Researcher: How does a small helical binder hold a site where nonpolar side chains and exposed backbone lie among charged residues, many of them arginines? The target is an aminoglycoside N3'-acetyltransferase from Halobacteria.

Target sequence: MSNVRLYAHAAQSLLREWSLKGVSGLVGGSAVERRRPAALRDALREFDADTVVVYAGLSDVAAAFGGDPYERLRDALVAEFDAVLTPGFTFSFRRTGIVDLDRALPETGTFGRRFLADAAFRTDDPVFSLLGAGDFAFATDGTDRSYGPDGYWAELHDRDVLYLNVGTGRFRCSAFHLAEVRHRVPYVSETELSGLVKRNGDVRRVAHRIPTDDRYRRFARRKVRADLGDALTDASVGDVRIQGCRASDVDALLDDRLSEDEYYLVSR

Starting binder, 73 residues: QNYDNLTPPEYQKTFKMFRDELVEALNNIDDARAQELYLILKRMLRRYMTPEPAAEGIRFLRDLIAQKQAERA

Co-folded model of the target and the binder:
């Protein structure tokens, strides 16, 4: 879907929402009134950013607002941010070395899977791609290394994007992989994956490097969230928790902590 | 020759080997060998991947074969 169609749809949805809000107040209903989609947009206004990288769980959004939770969140995000990006990760490439980036569903959950149809672009990373919409274009044009210093994730940090979590149980942030590579943590090495990538109808052979944890440790997300402290903006709408942190603030924390404990990012 | 009980590293290596042999067979216009390799790869995808990645992989291989054959004119 083009950016024009996506943002026009979001604007039309906002106008319809305004009309119903005014009428609903006058008519009165017998059912318990669900939270209006406007409340989601209002909560997002607490996050002062042009470009967001979104991680979302839709269960709490569905419970709070009714209707299609993906469309509710999508429309609120595009109304409040100039650009919306989300991971389009395809972990299966690790095992097969084949991926069609024009069609492959993100393996990151329902929000990413649905966002594929609305995105204006997908980066050419066979494992760690980004989907995006809105007023954003990468200067980076291809890479053979997912979390290298000249890659897409490094560019997002140079632009100081906001990492935004909506309805997630833990604070998710791909900056952790970038920090692992930058700091050369002892439990990560880069693995070269040879494979075939289809993009824009063309199949290309690649040799692509990704960070690989030697014991597949999980990130200590609760610890990192706690240590971000005041750098984390925290909001809620009912049971929907919304958390955001700037890439620069994540970098500052991780640079400090990894200099003291090379295993800071992982659960022991 | 028995591909039913591969460990994850064995599967990964074996799949990639047959994938590369498929590309070579297509480049050499060896359609009988390409079909044989496609069926092996399809079986491996169905056995070792969850349903959605398996279906995506099968579609990728089918489309690759069709594209290479169409390019021959």
């Amino acid at each position: 879907m083009s950016n024009v169609r996506l943002y026009a749809h979001a604007a039309q949805s906002l106008l319809r929402e305004w009309s119903l809000k005014g009428v609903s107040g006058l008519v009165g209903g017998s059912a318990v009134e669900r939270r209006r989609p406007a409340a989601l947009r209002d909560a997002l206004r607490e996050f002062d950013a042009d470009t967001v990288v979104v991680y979302a769980g839709l269960s709490d959004v569905a419970a709070a607002f009714g209707g299609d939770p993906y469309e509710r969140l999508r429309d609120a995000l595009v109304a409040e941010f100039d650009a919306v990006l989300t991971p389009g990760f395809t972990f299966s490439f690790r095992r097969t070395g084949i991926v069609d980036l024009d069609r492959a569903l993100p393996e990151t959950g329902t929000f990413g899977r649905r966002f594929l149809a609305d995105a204006a672009f997908r980066t050419d990373d066979p494992v760690f791609s980004l989907l995006g919409a809105g007023d954003f274009a990468f200067a980076t044009d291809g890479t053979d290394r997912s979390y290298g210093p000249d890659g897409y994730w490094a560019e997002l940090h140079d632009r100081d994007v906001l990492y935004l979590n909506v309805g997630t149980g833990r604070f998710r942030c791909s900056a952790f992989h970038l920090a692992e590579v930058r700091h050369r943590v002892p439990y990560v090495s880069e693995t070269e994956l040879s494979g075939l990538v289809k993009r824009n109808g063309d199949v290309r052979r690649v040799a692509h490097r990704i960070p690989t944890d030697d014991r597949y440790r999980r990130f200590a997300r609760r610890k990192v969230r706690a240590d971000l402290g005041d750098a984390l903006t925290d909001a809620s709408v009912g049971d929907v928790r919304i958390q955001g942190c700037r890439a620069s603030d994540v970098d500052a924390l991780l640079d400090d902590r990894l200099s003291e404990d090379e295993y800071y990012l992982v659960s022991r | 020759q028995n591909y039913d009980n591969l460990t994850p590293p064995e599967y990964q290596k074996t799949f990639k080997m047959f994938r590369d042999e498929l590309v070579e067979a297509l480049n050499n216009i060896d359609d009988a060998r390409a079909q044989e390799l496609y069926l092996i790869l399809k079986r491996m995808l169905r056995r070792y991947m969850t349903p959605e990645p398996a279906a995506e992989g099968i579609r990728f291989l089918r489309d690759l074969i069709a594209q290479k054959q169409a390019e021959r004119a």

Modeller: All the structures and changes in binding here come from computation, not measurement. Each trial is compared with the template, meaning the best design so far, and every replacement is in the binder.

Researcher: What happens with Leu45 to Thr in helix 2, plus Glu52 to Tyr and Glu56 to Tyr in helix 3?

Modeller: The modelled interface deteriorates sharply. Both tyrosines rest against the target's Leu105, but position 52 loses its salt bridge to target Arg113, and position 56 its hydrogen bond to the Leu105 backbone. Position 45 gives up a faint touch on target Thr96, and binder Met49 loses some packing. The blame cannot be assigned to one replacement, and none is kept.

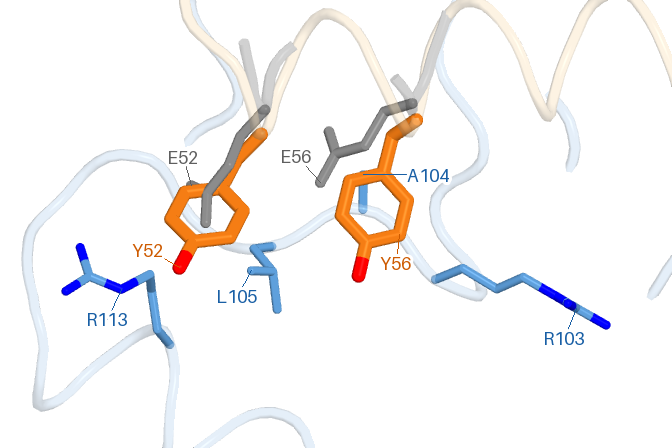
Glu52 to Tyr and Glu56 to Tyr, with old side chains gray, new ones orange, and target Arg103, Ala104, Leu105 and Arg113 blue. These views use one predicted model apiece and draw its polar contacts as dashes; only those that persist from model to model count as bonds in the text.

Researcher: And Arg19 to His, in helix 1?

Modeller: The modelled interface deteriorates greatly, so arginine stays. Arg19 hydrogen-bonds to the target backbone at Thr96, Gly97 and Ser194 while lying against Ile98 and Leu196. The variant has no reliable placement, probably because histidine lacks the reach and the multiple donors for that network.

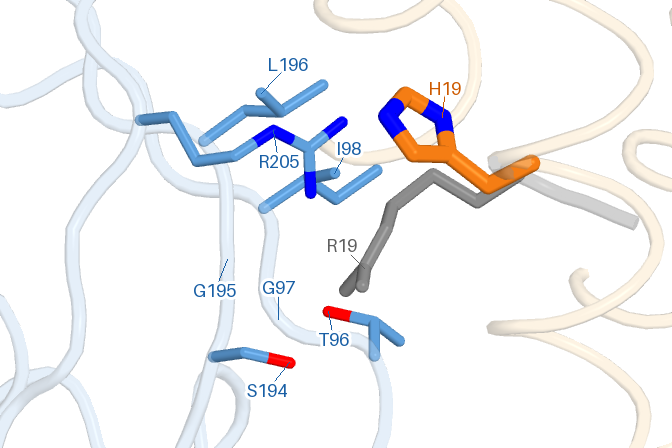
Arg19 to His, overlaid on the template's pose, with target Thr96, Gly97 and Ser194.

Researcher: What about Phe60 to Lys, in helix 3?

Modeller: It makes the modelled interface deteriorate severely and is dropped. The phenyl ring sits against target Ile98, Val99, Asp100 and Leu196, whereas the lysine variant cannot be placed with confidence. A flexible, charged chain presumably covers this largely nonpolar patch poorly.

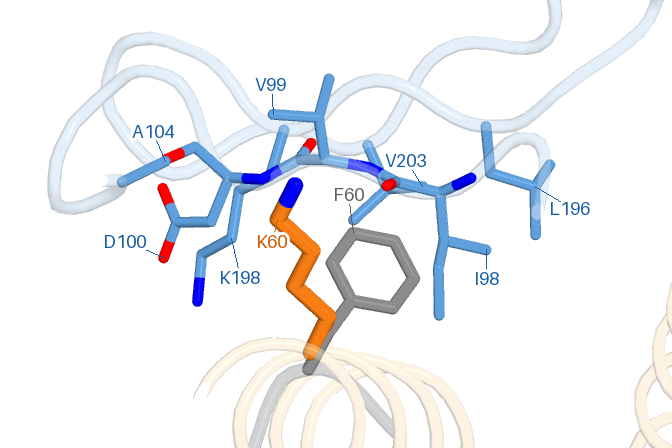
Phe60 to Lys, overlaid on the template's pose, with target Ile98, Val99, Asp100 and Leu196.

Researcher: How does Gln67 to Ile fare, further along that helix?

Modeller: The modelled interface improves, and Ile67 enters the template. Glutamine only grazes target Gly201 and Val203; isoleucine grazes these and Lys198, which now also meets binder Asp63. A nonpolar side chain may suit this edge, though such light contacts explain little.

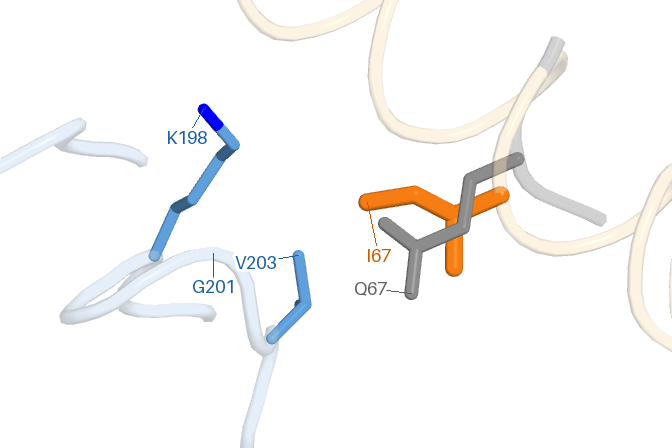
Gln67 to Ile beside target Lys198, Gly201 and Val203.

Researcher: What does Phe60 to Arg do?

Modeller: The modelled interface deteriorates steeply, and the template stands. The ring's contacts now extend to target Lys198 and Val203, but arginine yields no dependable arrangement. Although its tip is flat, its charge probably makes it a poor substitute for a hydrocarbon ring.

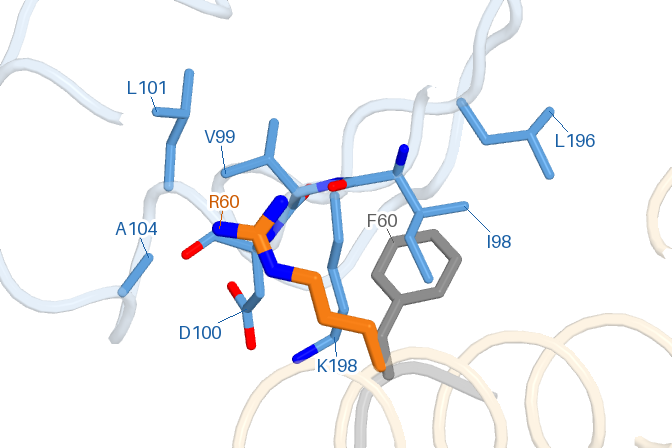
Phe60 to Arg, overlaid on the template's pose, with target Ile98, Asp100, Leu196 and Lys198.

Researcher: Take Lys13 to Ala in helix 1, Arg46 to Ile in helix 2 and Met49 to Glu in the following loop. What results?

Modeller: Together they improve the modelled interface, and all three are carried forward. Met49 lies against target Ser92, Arg95 and Thr96; glutamate keeps only Arg95 but adds a salt bridge to it. Binder Tyr48 loses its backbone hydrogen bond to that arginine. Positions 13 and 46 have no lasting target contact before or after. The new charge pair is a plausible cause, but no variant isolates it.

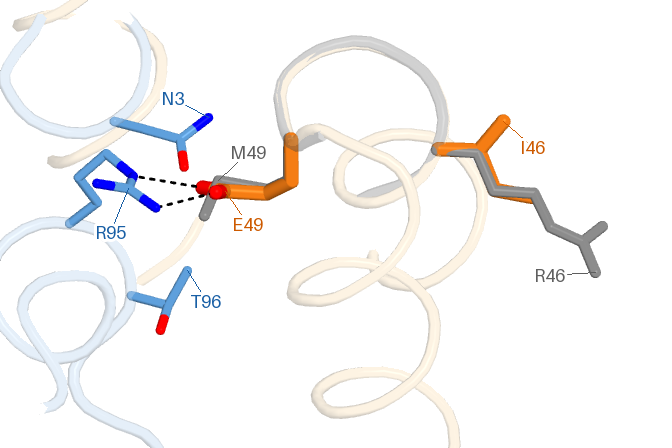
Met49 to Glu and Arg46 to Ile, the old binder overlaid on the new pose, with target Asn3, Arg95 and Thr96.

Researcher: And Phe60 to Asn?

Modeller: Here the modelled interface deteriorates heavily, so phenylalanine remains. Asparagine hydrogen-bonds to target Ser92, Thr96 and the Ile98 backbone, but the binder shifts. Its Phe15 leaves target Ile98, and its Lys16 loses hold of target Arg94 and Thr96. The new bonds and some fresh packing elsewhere apparently cannot make up for the ring's broad coverage.

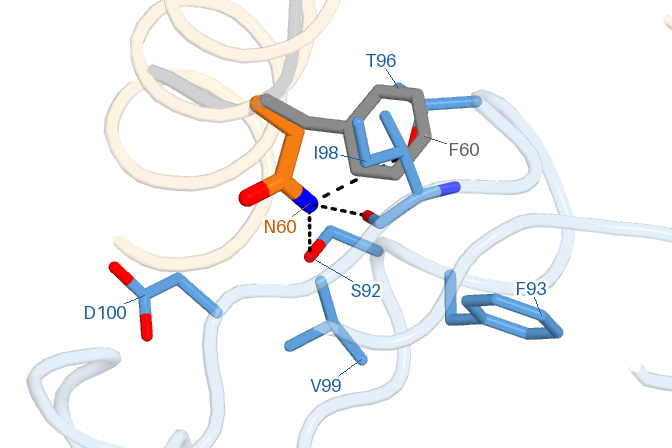
Phe60 to Asn, the old binder overlaid on the new pose, with target Ser92, Thr96 and Ile98.

Researcher: What comes of Glu52 to Ile?

Modeller: This improves the modelled interface, and Ile52 joins the template. The salt bridge to target Arg113 gives way to nonpolar contact with Leu105. An exposed salt bridge often contributes little because water competes for both partners. That may apply here, though the contacts do not establish the source of the gain.

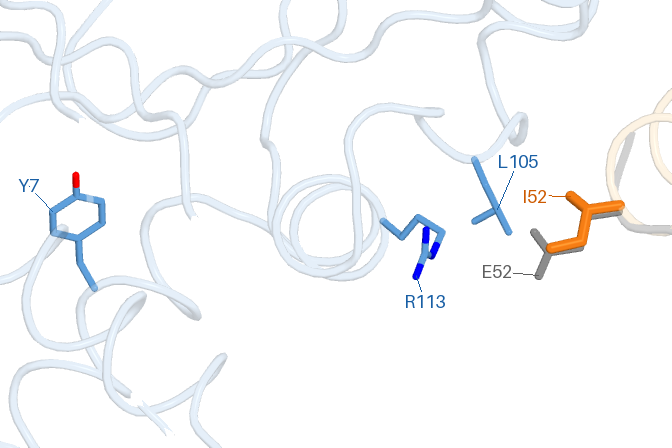
Glu52 to Ile near target Tyr7, Leu105 and Arg113.

Researcher: How about Arg19 to Thr, with Glu56 to Phe and Asp63 to Leu in helix 3?

Modeller: The modelled interface deteriorates drastically, and the set is discarded. It removes the side chains behind Arg19's hydrogen bonds, Glu56's bond to target Leu105, and Asp63's salt bridge with target Lys198. No trustworthy pose emerges, and the three effects cannot be separated.

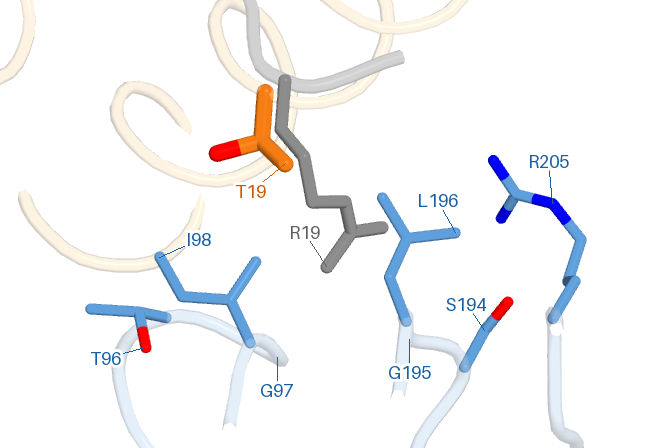
Arg19 to Thr, overlaid on the template's pose, with target Thr96, Gly97 and Ser194.

Researcher: What of Glu49 to Asp, Glu56 to Gln and Phe60 to Ile?

Modeller: The modelled interface deteriorates by a wide margin, leaving the template as it is. The original residues engage the target around Arg95, Leu105 and Ile98 respectively, while the variant's placement is uncertain. Aspartate shortens the reach, glutamine removes a charge, and isoleucine lacks a flat ring. Any of these could matter.

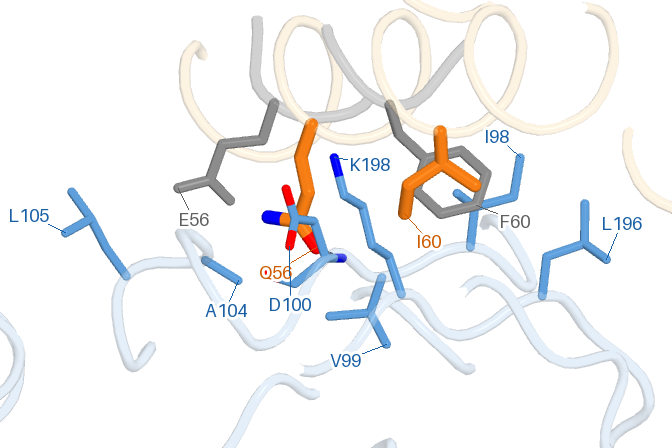
Phe60 to Ile and Glu56 to Gln with target Ile98, Ala104, Leu105 and Leu196.

Researcher: And Arg59 to Asp, in helix 3?

Modeller: The modelled interface is essentially unchanged, so Arg59 stays. Arginine lies against target Arg103 despite their like charges, and aspartate forms a salt bridge with it instead. Lost packing may offset the better charge pairing.

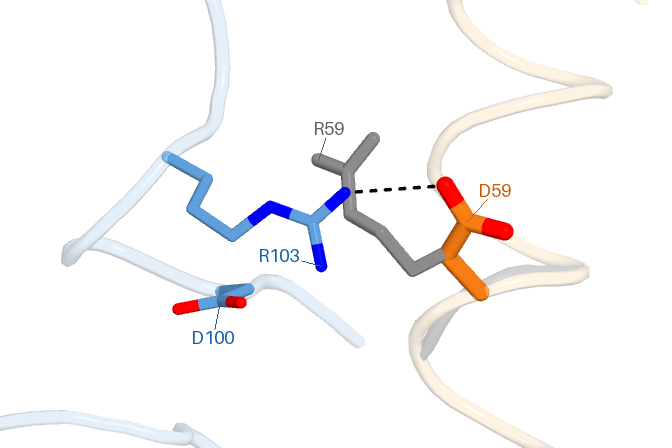
Arg59 to Asp beside target Asp100 and Arg103.

Researcher: What does Pro53 to Ala do, early in helix 3?

Modeller: It leaves the modelled interface about level and is not adopted. Proline just brushes target Ser92 and Arg95, and alanine makes no persistent contact. Binder Ile52 also loses its packing against target Leu105, at no evident cost.

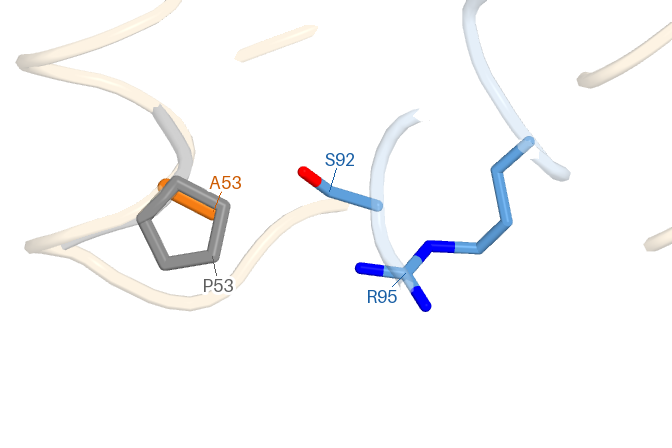
Pro53 to Ala near target Ser92 and Arg95.

Researcher: How does Ile52 to Val compare?

Modeller: The modelled interface holds steady, and the template keeps isoleucine. Valine, one carbon smaller, only skims target Leu105. Close packing there therefore seems unnecessary, and may not be why isoleucine outranks glutamate.

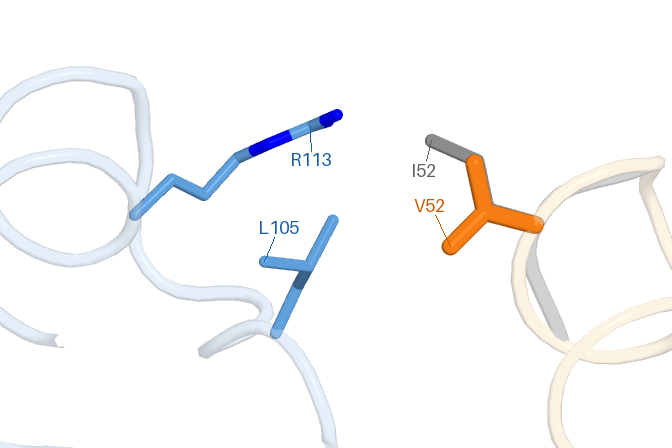
Ile52 to Val with target Leu105 and Arg113.

Researcher: What about Glu56 to Arg?

Modeller: The modelled interface deteriorates strongly, so glutamate is retained. Glu56 sits against target Ala104 and accepts a hydrogen bond from the Leu105 backbone. Arginine cannot accept that bond and scarcely meets target Arg103 and Leu105, while binder Arg59 loses its packing against Arg103. The missing acceptor and the crowding of positive charges may both contribute.

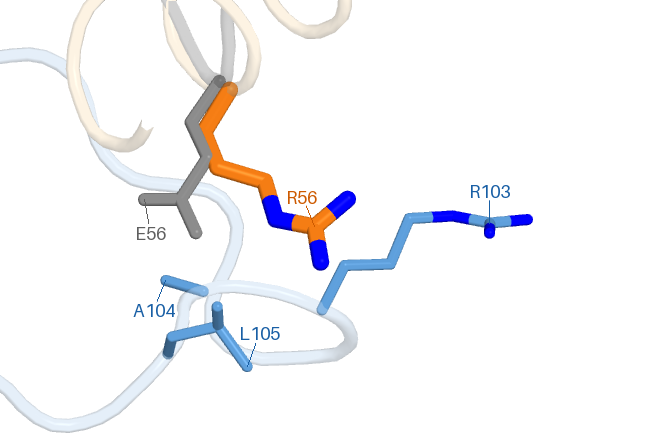
Glu56 to Arg beside target Arg103, Ala104 and Leu105.

Researcher: And Arg19 to Phe, with Phe60 to Asn and Leu64 to Met in helix 3?

Modeller: With these the modelled interface deteriorates profoundly, and none is kept. No convincing pose remains. Losing both Arg19's donors and Phe60's ring is the likely reason, since Phe60 to Asn is costly even alone. The effect of changing Leu64, which contacts target Val203, is unresolved.

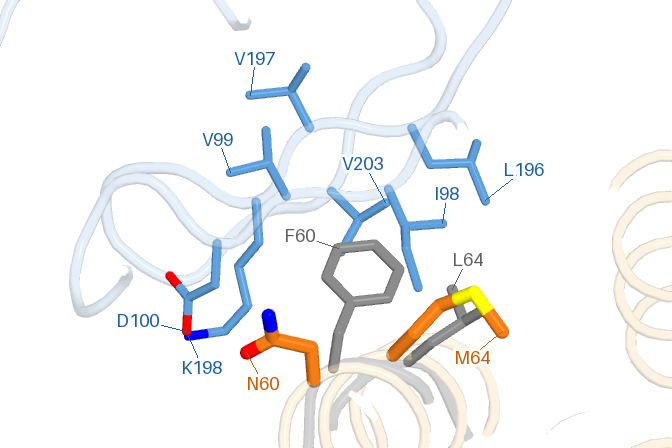
Phe60 to Asn and Leu64 to Met, overlaid on the template's pose, with target Ile98, Leu196 and Val203.

Researcher: Which design ranks highest overall?

Modeller: The one carrying Lys13 to Ala, Arg46 to Ile, Met49 to Glu, Glu52 to Ile and Gln67 to Ile. Its modelled interface improves greatly on the start and is predicted with confidence.

Its sequence: QNYDNLTPPEYQATFKMFRDELVEALNNIDDARAQELYLILKRMLIRYETPIPAAEGIRFLRDLIAIKQAERA

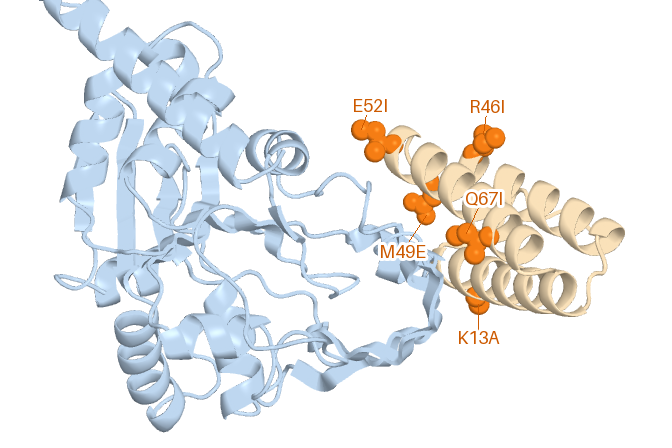
The whole final complex, target pale blue and binder pale orange, with side chains that differ from the start as orange spheres.

Researcher: So what does this target want from a binder?

Modeller: The predictions favor an aromatic ring at binder position 60, covering the target's nonpolar strand residues around Ile98 and Leu196, with binder Phe15, Leu61 and Leu64 packing nearby. They also favor two side chains that bond to the target backbone: Arg19 as a long donor to Thr96, Gly97 and Ser194, and Glu56 as an acceptor at Leu105.

Around that core, they favor aliphatic residues at binder positions 52 and 67, and possibly glutamate at 49, facing target Arg95. Binder Asp20 and Asp63 pair with target Arg205 and Lys198, though neither is tested alone. Positions 53 and 59 tolerate the replacements tried. The predictions argue against polar or charged residues at 60, shorter side chains at 19 and a positive charge at 56, and they suggest that a new hydrogen bond or salt bridge is not enough by itself to make a design better.